# Mutating a minibinder against a Reelin domain-containing protein

The target was a Reelin domain-containing protein from Meganyctiphanes norvegica, or possibly one domain of it.

Target sequence: MWIPVSVLSWALVVGMASAHSTGAPAIACSDMTPLHGVDPQPPPSPYSLTYSEIGTGYNVVLEAAGGDSFKGFFIQAREPGTSNLIGAFNFDSSDIQYVDCSGGTNNAVTHTSSSEKTKIEVTWEPSIGFTGEAVFTASVVRAKTEFWVRQESDVIIIQS

Starting binder sequence: QTKREMFEEYGVDEEEREELLEYYKENTGIEVDWDNSSDEEIDEFFDWMKKNGFAFLLSFLDQ

Modelled complex:
Amino acid sequence: MWIPVSVLSWALVVGMASAHSTGAPAIACSDMTPLHGVDPQPPPSPYSLTYSEIGTGYNVVLEAAGGDSFKGFFIQAREPGTSNLIGAFNFDSSDIQYVDCSGGTNNAVTHTSSSEKTKIEVTWEPSIGFTGEAVFTASVVRAKTEFWVRQESDVIIIQS
Amino acid sequence: QTKREMFEEYGVDEEEREELLEYYKENTGIEVDWDNSSDEEIDEFFDWMKKNGFAFLLSFLDQ
Repeated sequence: MWIPVSVLSWALVVGMASAHSTGAPAIACSDMTPLHGVDPQPPPSPYSLTYSEIGTGYNVVLEAAGGDSFKGFFIQAREPGTSNLIGAFNFDSSDIQYVDCSGGTNNAVTHTSSSEKTKIEVTWEPSIGFTGEAVFTASVVRAKTEFWVRQESDVIIIQS
Repeated sequence: QTKREMFEEYGVDEEEREELLEYYKENTGIEVDWDNSSDEEIDEFFDWMKKNGFAFLLSFLDQ
């Protein structure tokens, strides 16, 4: 006596988007430059980009001088002199969102709104096993014709 | 001036634009035909992109 076996196919409901996102396109990440149709302001930037050690990572601060502000920012950590991104950011603010650049995850941060800002604070951890030099790199928008691109922090020496 | 027209002023080449549209499609399932989509569909594309990591690139929209 053969017992019939009913095979139920578990079919997912159609309409799913692809799960194979490779992160943001290069235009969004490589130049760190907004589509404003004009050249950036010449260096130096009026904004401060600094860091301090905290645990196994770094506290990273982008800050305006008293009486100044900015509407937009974009921050990465790079190997110096390259567009090679290192590590990952974290934050605890509704003013900040992640960007996944160059096939990585959480390796860039940007603003969520064009509200006036005077200070942005994030944390950063180097990639697991990374040994070498790193530099924080930021672009900052005050206004459509007033923006500075790819200003750098001091270089960090990372030993795993 | 529509957001489509503003974006086109900045000289982003067609390949770069299509990469942004493909990113949108991969994450939302929504296909945008740049030349034939309505202005409302283009606005929804830009609004989503700004909230999903592209606020800096697209800061011209905050005029």

All structures and binding outcomes here were computational predictions, and none was measured in an experiment.

## 1. Q63I

The first mutation replaced the binder's C-terminal glutamine, which only grazed target K144, with isoleucine. Predicted affinity increased, and this variant became the incumbent, the design on which further mutations were made.

I63 settled against target H36, K71, S114, V141 and A143, while the backbone of binder D62 gained a hydrogen bond to target S114. The branched hydrocarbon probably covered this partly nonpolar patch better than a polar amide could, outweighing the contacts lost between binder L20 and target I27 and between binder F56 and target V140.

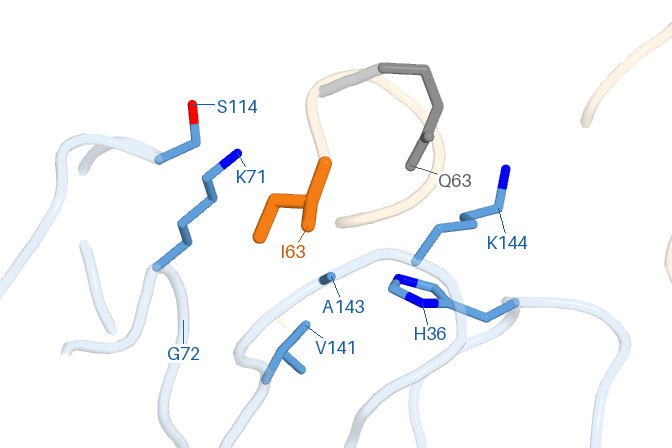
Q63I near target H36, K71, S114, V141 and A143, with the old binder laid onto the new pose, the old side chain gray, the new one orange and the target residues blue. Dashes in these pictures mark polar contacts in a single prediction; the text follows the consensus of the predictions, so the two can differ.

## 2. Y10H

In the binder's first helix, Y10 lay against target L35, H36 and G37 and hydrogen-bonded to K144. Exchanging it for histidine brought a predicted loss.

Of those partners, H10 kept only H36. The smaller ring probably lacked the reach to span this target loop.

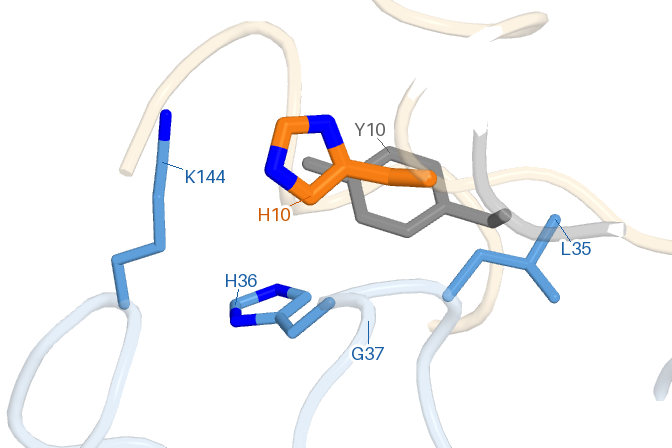
Y10H beside target L35, H36, G37 and K144.

## 3. F56I

Isoleucine replaced F56, which sat in the binder's C-terminal loop, surrounded by target T33, P34, G72, F73, F74, H111, S139 and V141. Predicted affinity decreased sharply.

The binder could no longer be placed reliably on the target. Hydrophobicity alone seemed insufficient for this pocket, where a short, branched chain would fill the space differently from a flat ring.

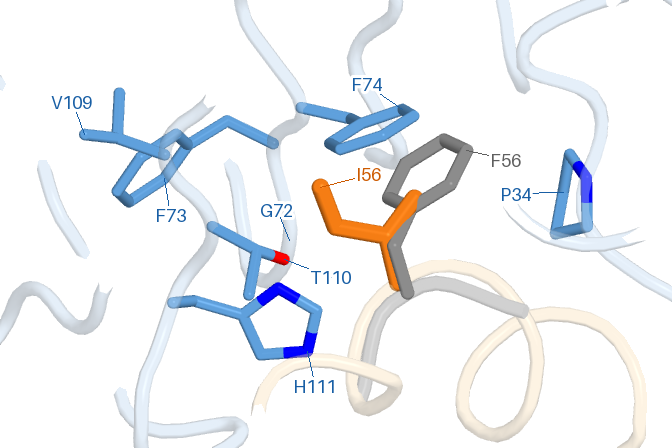
F56I laid onto the earlier design's pose, among target P34, G72, F73, F74 and H111.

## 4. N52T

Binder N52, in the loop after the third helix, hydrogen-bonded through its backbone to target Q97. Threonine here produced a large predicted loss.

The variant had no dependable bound arrangement. Since the original contact used the main chain, threonine's branching close to the backbone may have disfavored the local shape that presented it.

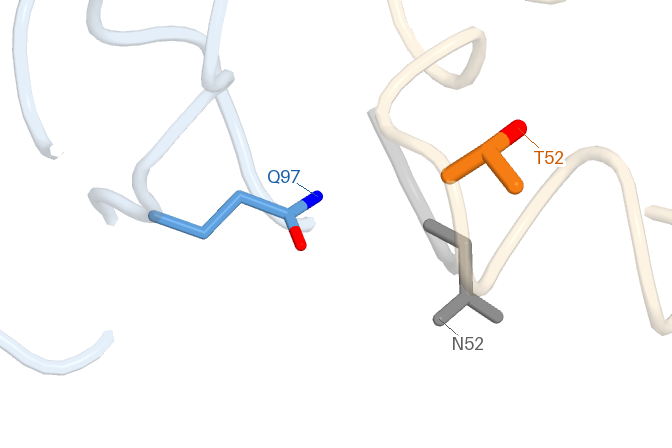
N52T next to target Q97.

## 5. F56H

This variant put histidine in place of binder F56, whose ring occupied the pocket lined by target P34, F73, F74 and H111. The predicted loss was large.

The model could not settle on how the proteins met. Histidine is aromatic, but smaller and more polar than phenylalanine. Together with F56I, the result suggested that the pocket favored a side chain both flat and nonpolar.

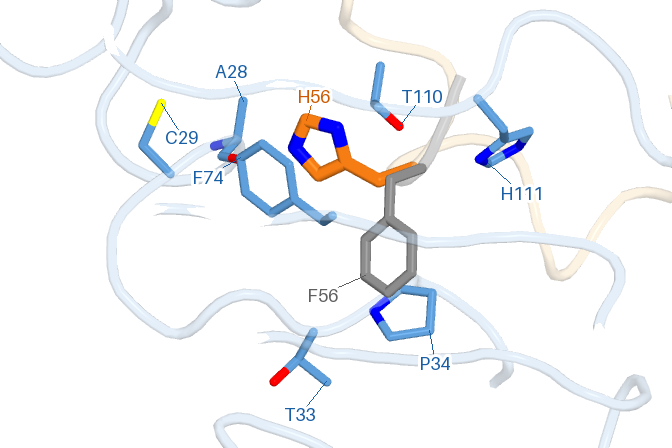
F56H laid onto the earlier design's pose, among target T33, P34, F74 and H111.

## 6. E16Q

E16, in the binder's second helix, rested against target I27 and was changed to glutamine, its neutral counterpart. Predicted affinity decreased steeply.

No trustworthy complex emerged. The mutation removed a charge, but the original contact with a nonpolar isoleucine did not explain so large an effect.

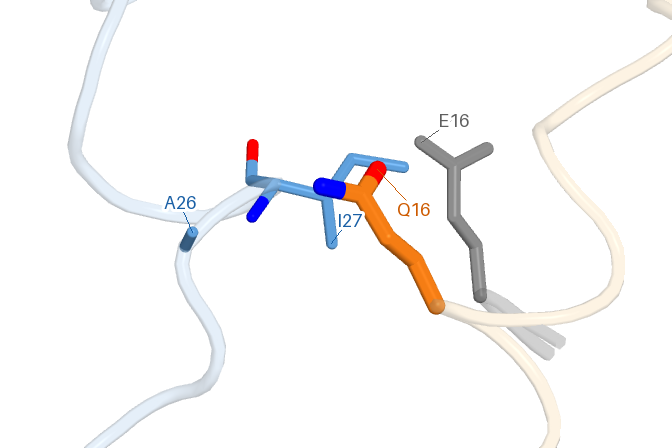
E16Q laid onto the earlier design's pose, near target A26 and I27.

## 7. E16P

Proline was next to replace binder E16 beside target I27. Predicted affinity was essentially unchanged, and the incumbent stayed.

P16 only brushed I27, and binder Y10 lost its contact with target L35 and its hydrogen bond to K144. Proline is often tolerated near the start of a helix, which may have applied here. Because it is also uncharged, loss of charge alone could not account for the E16Q result.

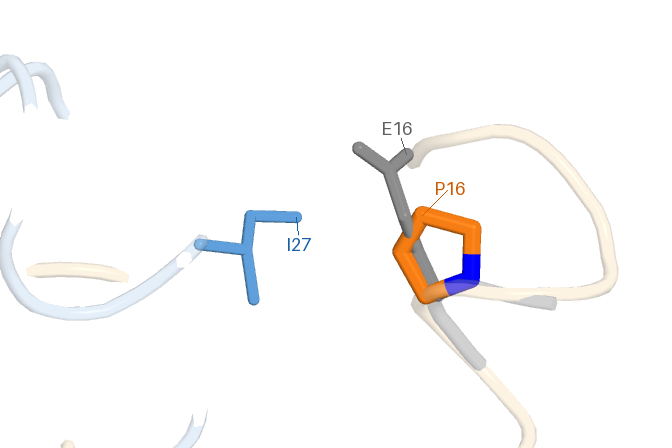
E16P beside target I27.

## 8. L58Y

Binder L58, a loop residue in only glancing contact with target L35, became tyrosine. A large predicted loss followed.

The binder's position became uncertain, which such a marginal contact did not explain. One possibility was that leucine helped shape the loop carrying binder F56 and L57.

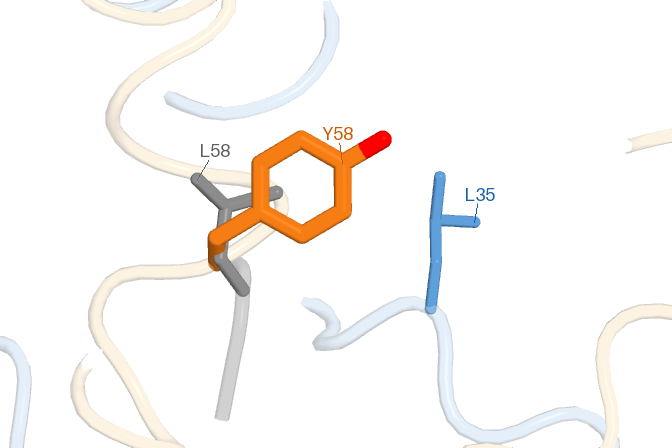
L58Y near target L35.

## 9. F60Y

This mutation added a hydroxyl to binder F60, a loop residue that leaned on target L35 and made a backbone hydrogen bond to H36. Predicted affinity decreased greatly.

Y60 kept those interactions and also lay against H36. Elsewhere, however, binder Y10 lost its hydrogen bond to target K144, and binder V12 and E19 parted from target I27 and P25, respectively. Accommodating the hydroxyl may have shifted the binder, at a cost well beyond the mutated site.

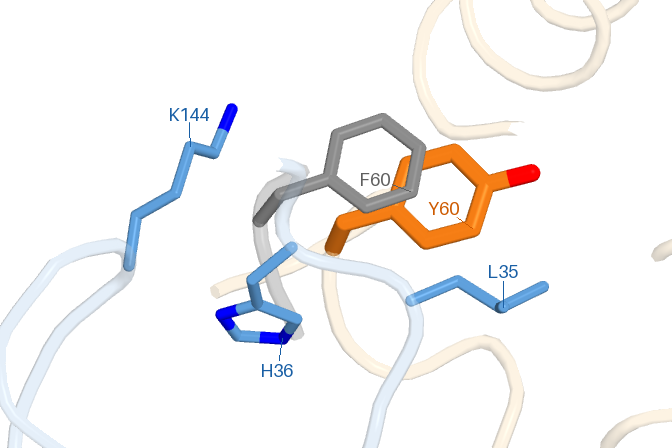
F60Y with target L35, H36 and K144.

## 10. Y10R

Arginine replaced binder Y10, removing the ring that met target L35, H36 and G37 and the hydrogen bond to K144. The result was a predicted gain, and the variant, carrying Y10R/Q63I, became the incumbent.

R10 lay along target L35 and hydrogen-bonded to the backbone of H36. Binder L20 regained target I27 and binder F60 added packing against H36, although binder D62 lost its packing against target S114. Arginine probably suited the site because its long stem could cover the leucine while its polar tip reached the main chain.

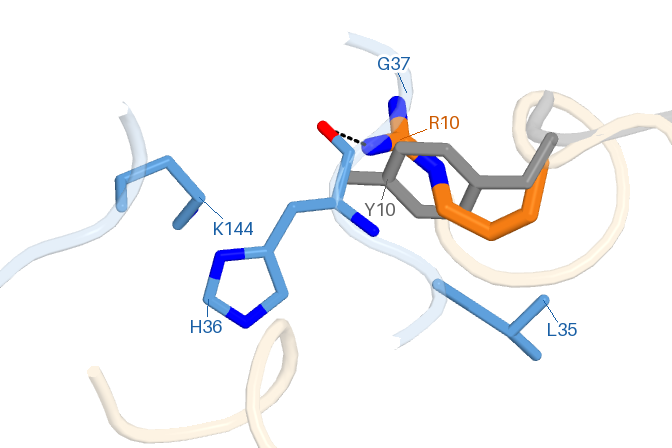
Y10R beside target L35, H36, G37 and K144.

## 11. L58A

In the new incumbent, binder L58 still only skimmed target L35. Trimming it to alanine caused a large predicted loss.

The model found no convincing placement for the binder. With both a larger and a smaller replacement faring badly, leucine's particular shape may have supported the binder's own loop, though the target contacts could not establish this.

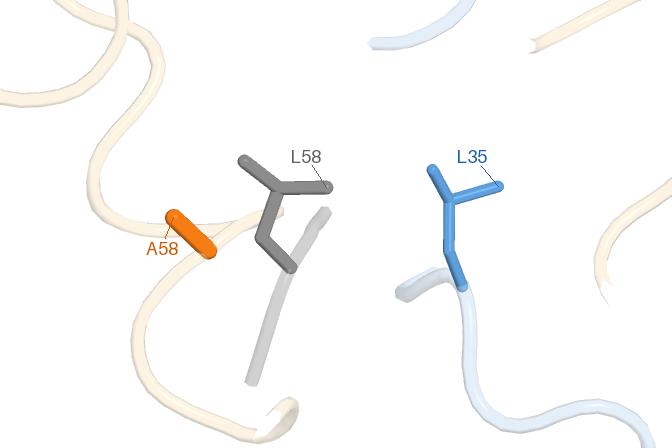
L58A near target L35.

## 12. R10N

Binder R10, which touched target L35 and hydrogen-bonded to the H36 backbone, was shortened to asparagine. Predicted affinity decreased.

N10 contacted both residues, but its hydrogen bond went to the L35 backbone instead. Binder V12 lost target I27, and binder L20 lost target P25. As with histidine, limited reach was a plausible cause: engaging the loop with a short side chain may have pulled other contacts apart.

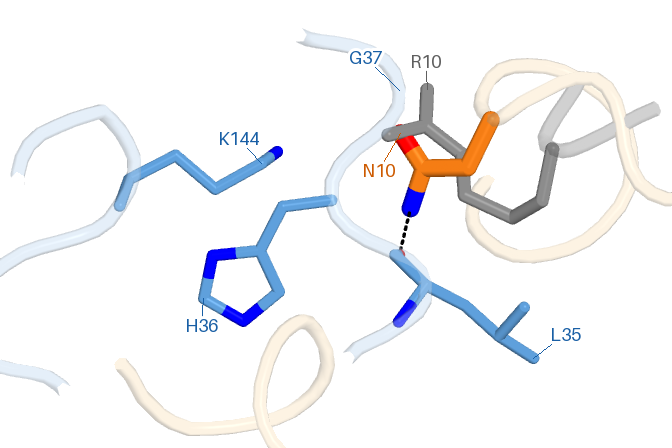
R10N with target L35, H36, G37 and K144.

## 13. A55S

A55, in the binder's C-terminal loop, sat against target H111 and was mutated to serine. Predicted affinity held about level, so the mutation was not carried forward.

S55 stayed against H111 and formed hydrogen bonds with target Q97, T110 and H111. Polar groups must give up bonds to water when they pair at an interface, so the new bonds may only have repaid that cost.

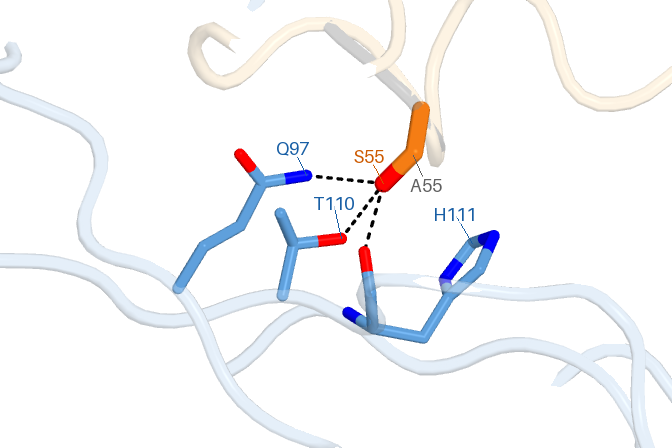
A55S among target Q97, T110 and H111.

## 14. G53N

Asparagine introduced a side chain at binder G53, a loop residue whose backbone hydrogen-bonded to target Q97. This gave a large predicted loss.

N53 instead met target V99 and hydrogen-bonded to the backbone of D100. Binder R10 traded its hydrogen bond to target H36 for simple packing, and binder V12 and A55 lost target I27 and H111, respectively. Glycine's small size and backbone freedom probably allowed a fit that asparagine disturbed.

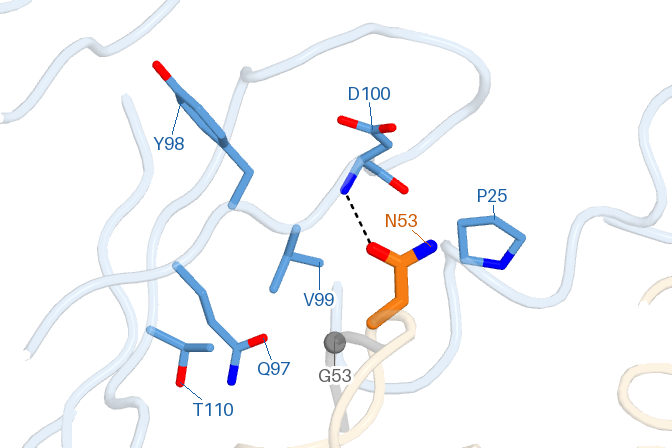
G53N near target Q97, Y98, V99 and D100.

## 15. E16D

Aspartate shortened binder E16, still in contact with target I27, while preserving its charge. There was no appreciable predicted change, and the incumbent kept its glutamate.

D16 maintained the I27 contact, though binder F60 lost its packing against target H36. The tolerance for both aspartate and proline suggested that glutamate's exact length was unimportant, and left the glutamine result unexplained.

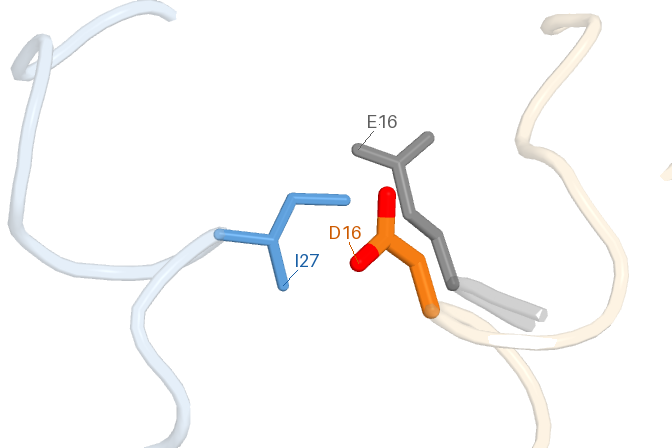
E16D beside target I27.

## 16. E19V

Binder E19 rested on target P25 from the second helix. With valine in its place, predicted affinity decreased.

V19 still touched P25, and binder F56 picked up target M32, but binder V12 and L20 separated from target I27 and P25, respectively. Valine branches near the backbone and is less favorable in helices, so it may have altered how this helix sat on the target.

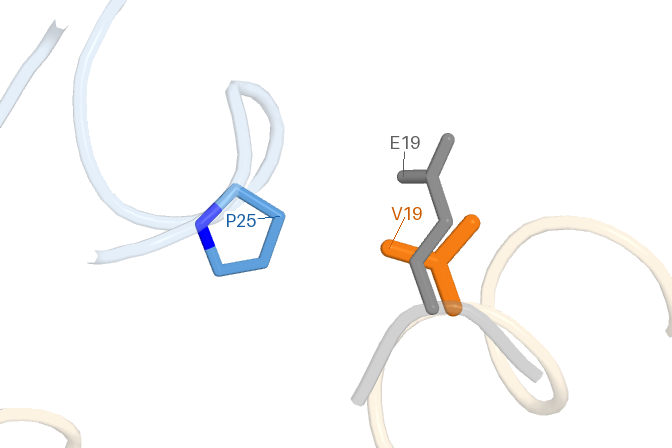
E19V next to target P25.

## 17. F54W

Tryptophan enlarged the ring of binder F54, a loop residue nestled against target A24, P25 and A28. Predicted affinity decreased drastically.

No reliable binding geometry remained. The larger indole probably did not fit the space that phenylalanine had occupied against these small residues.

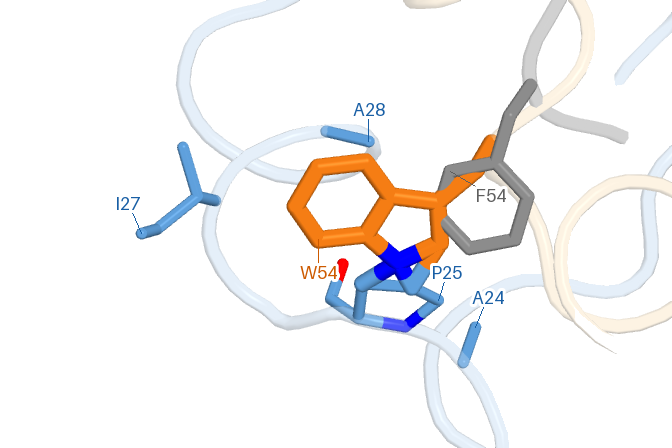
F54W with target A24, P25, I27 and A28.

## The final design and what the predictions favored

The best design was Y10R/Q63I, whose mutations together gave a large predicted gain over the start and a confidently modelled interface.

Final binder sequence: QTKREMFEERGVDEEEREELLEYYKENTGIEVDWDNSSDEEIDEFFDWMKKNGFAFLLSFLDI

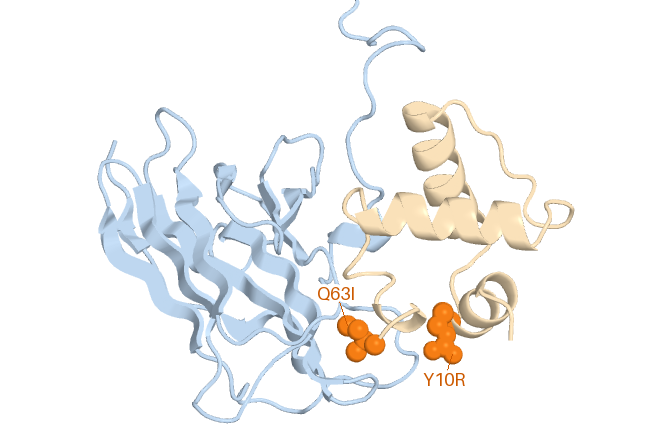
The whole final complex, with the target pale blue, the binder pale orange and the side chains changed by Y10R/Q63I as orange spheres.

The predictions favored an interface centered on the binder's C-terminal loop. Phenylalanine was preferred at binder position 56, in the pocket around target P34, F74 and H111, and at position 54, against target A24, P25 and A28. Binder L57, never mutated, touched target I27 and A28 and paired its backbone with that of L35. Phenylalanine was favored over tyrosine at binder position 60, and nonpolar isoleucine over glutamine at 63, beside target V141 and A143.

The binder's helices covered target P25, I27 and L35. Binder position 10 did best with arginine, a long hydrogen-bond donor able to reach the target's H36 backbone, and shorter polar residues fared worse. Binder position 19 favored glutamate over valine, while 16 accepted glutamate, aspartate or proline but not glutamine.

The predictions argued against resizing the loop's phenylalanines or making them polar, and against replacing binder N52, G53 or L58, which may have maintained the loop's shape. Extra hydrogen bonds alone did not ensure a predicted gain, and several predicted losses kept their local contacts while losing others around target P25 and I27.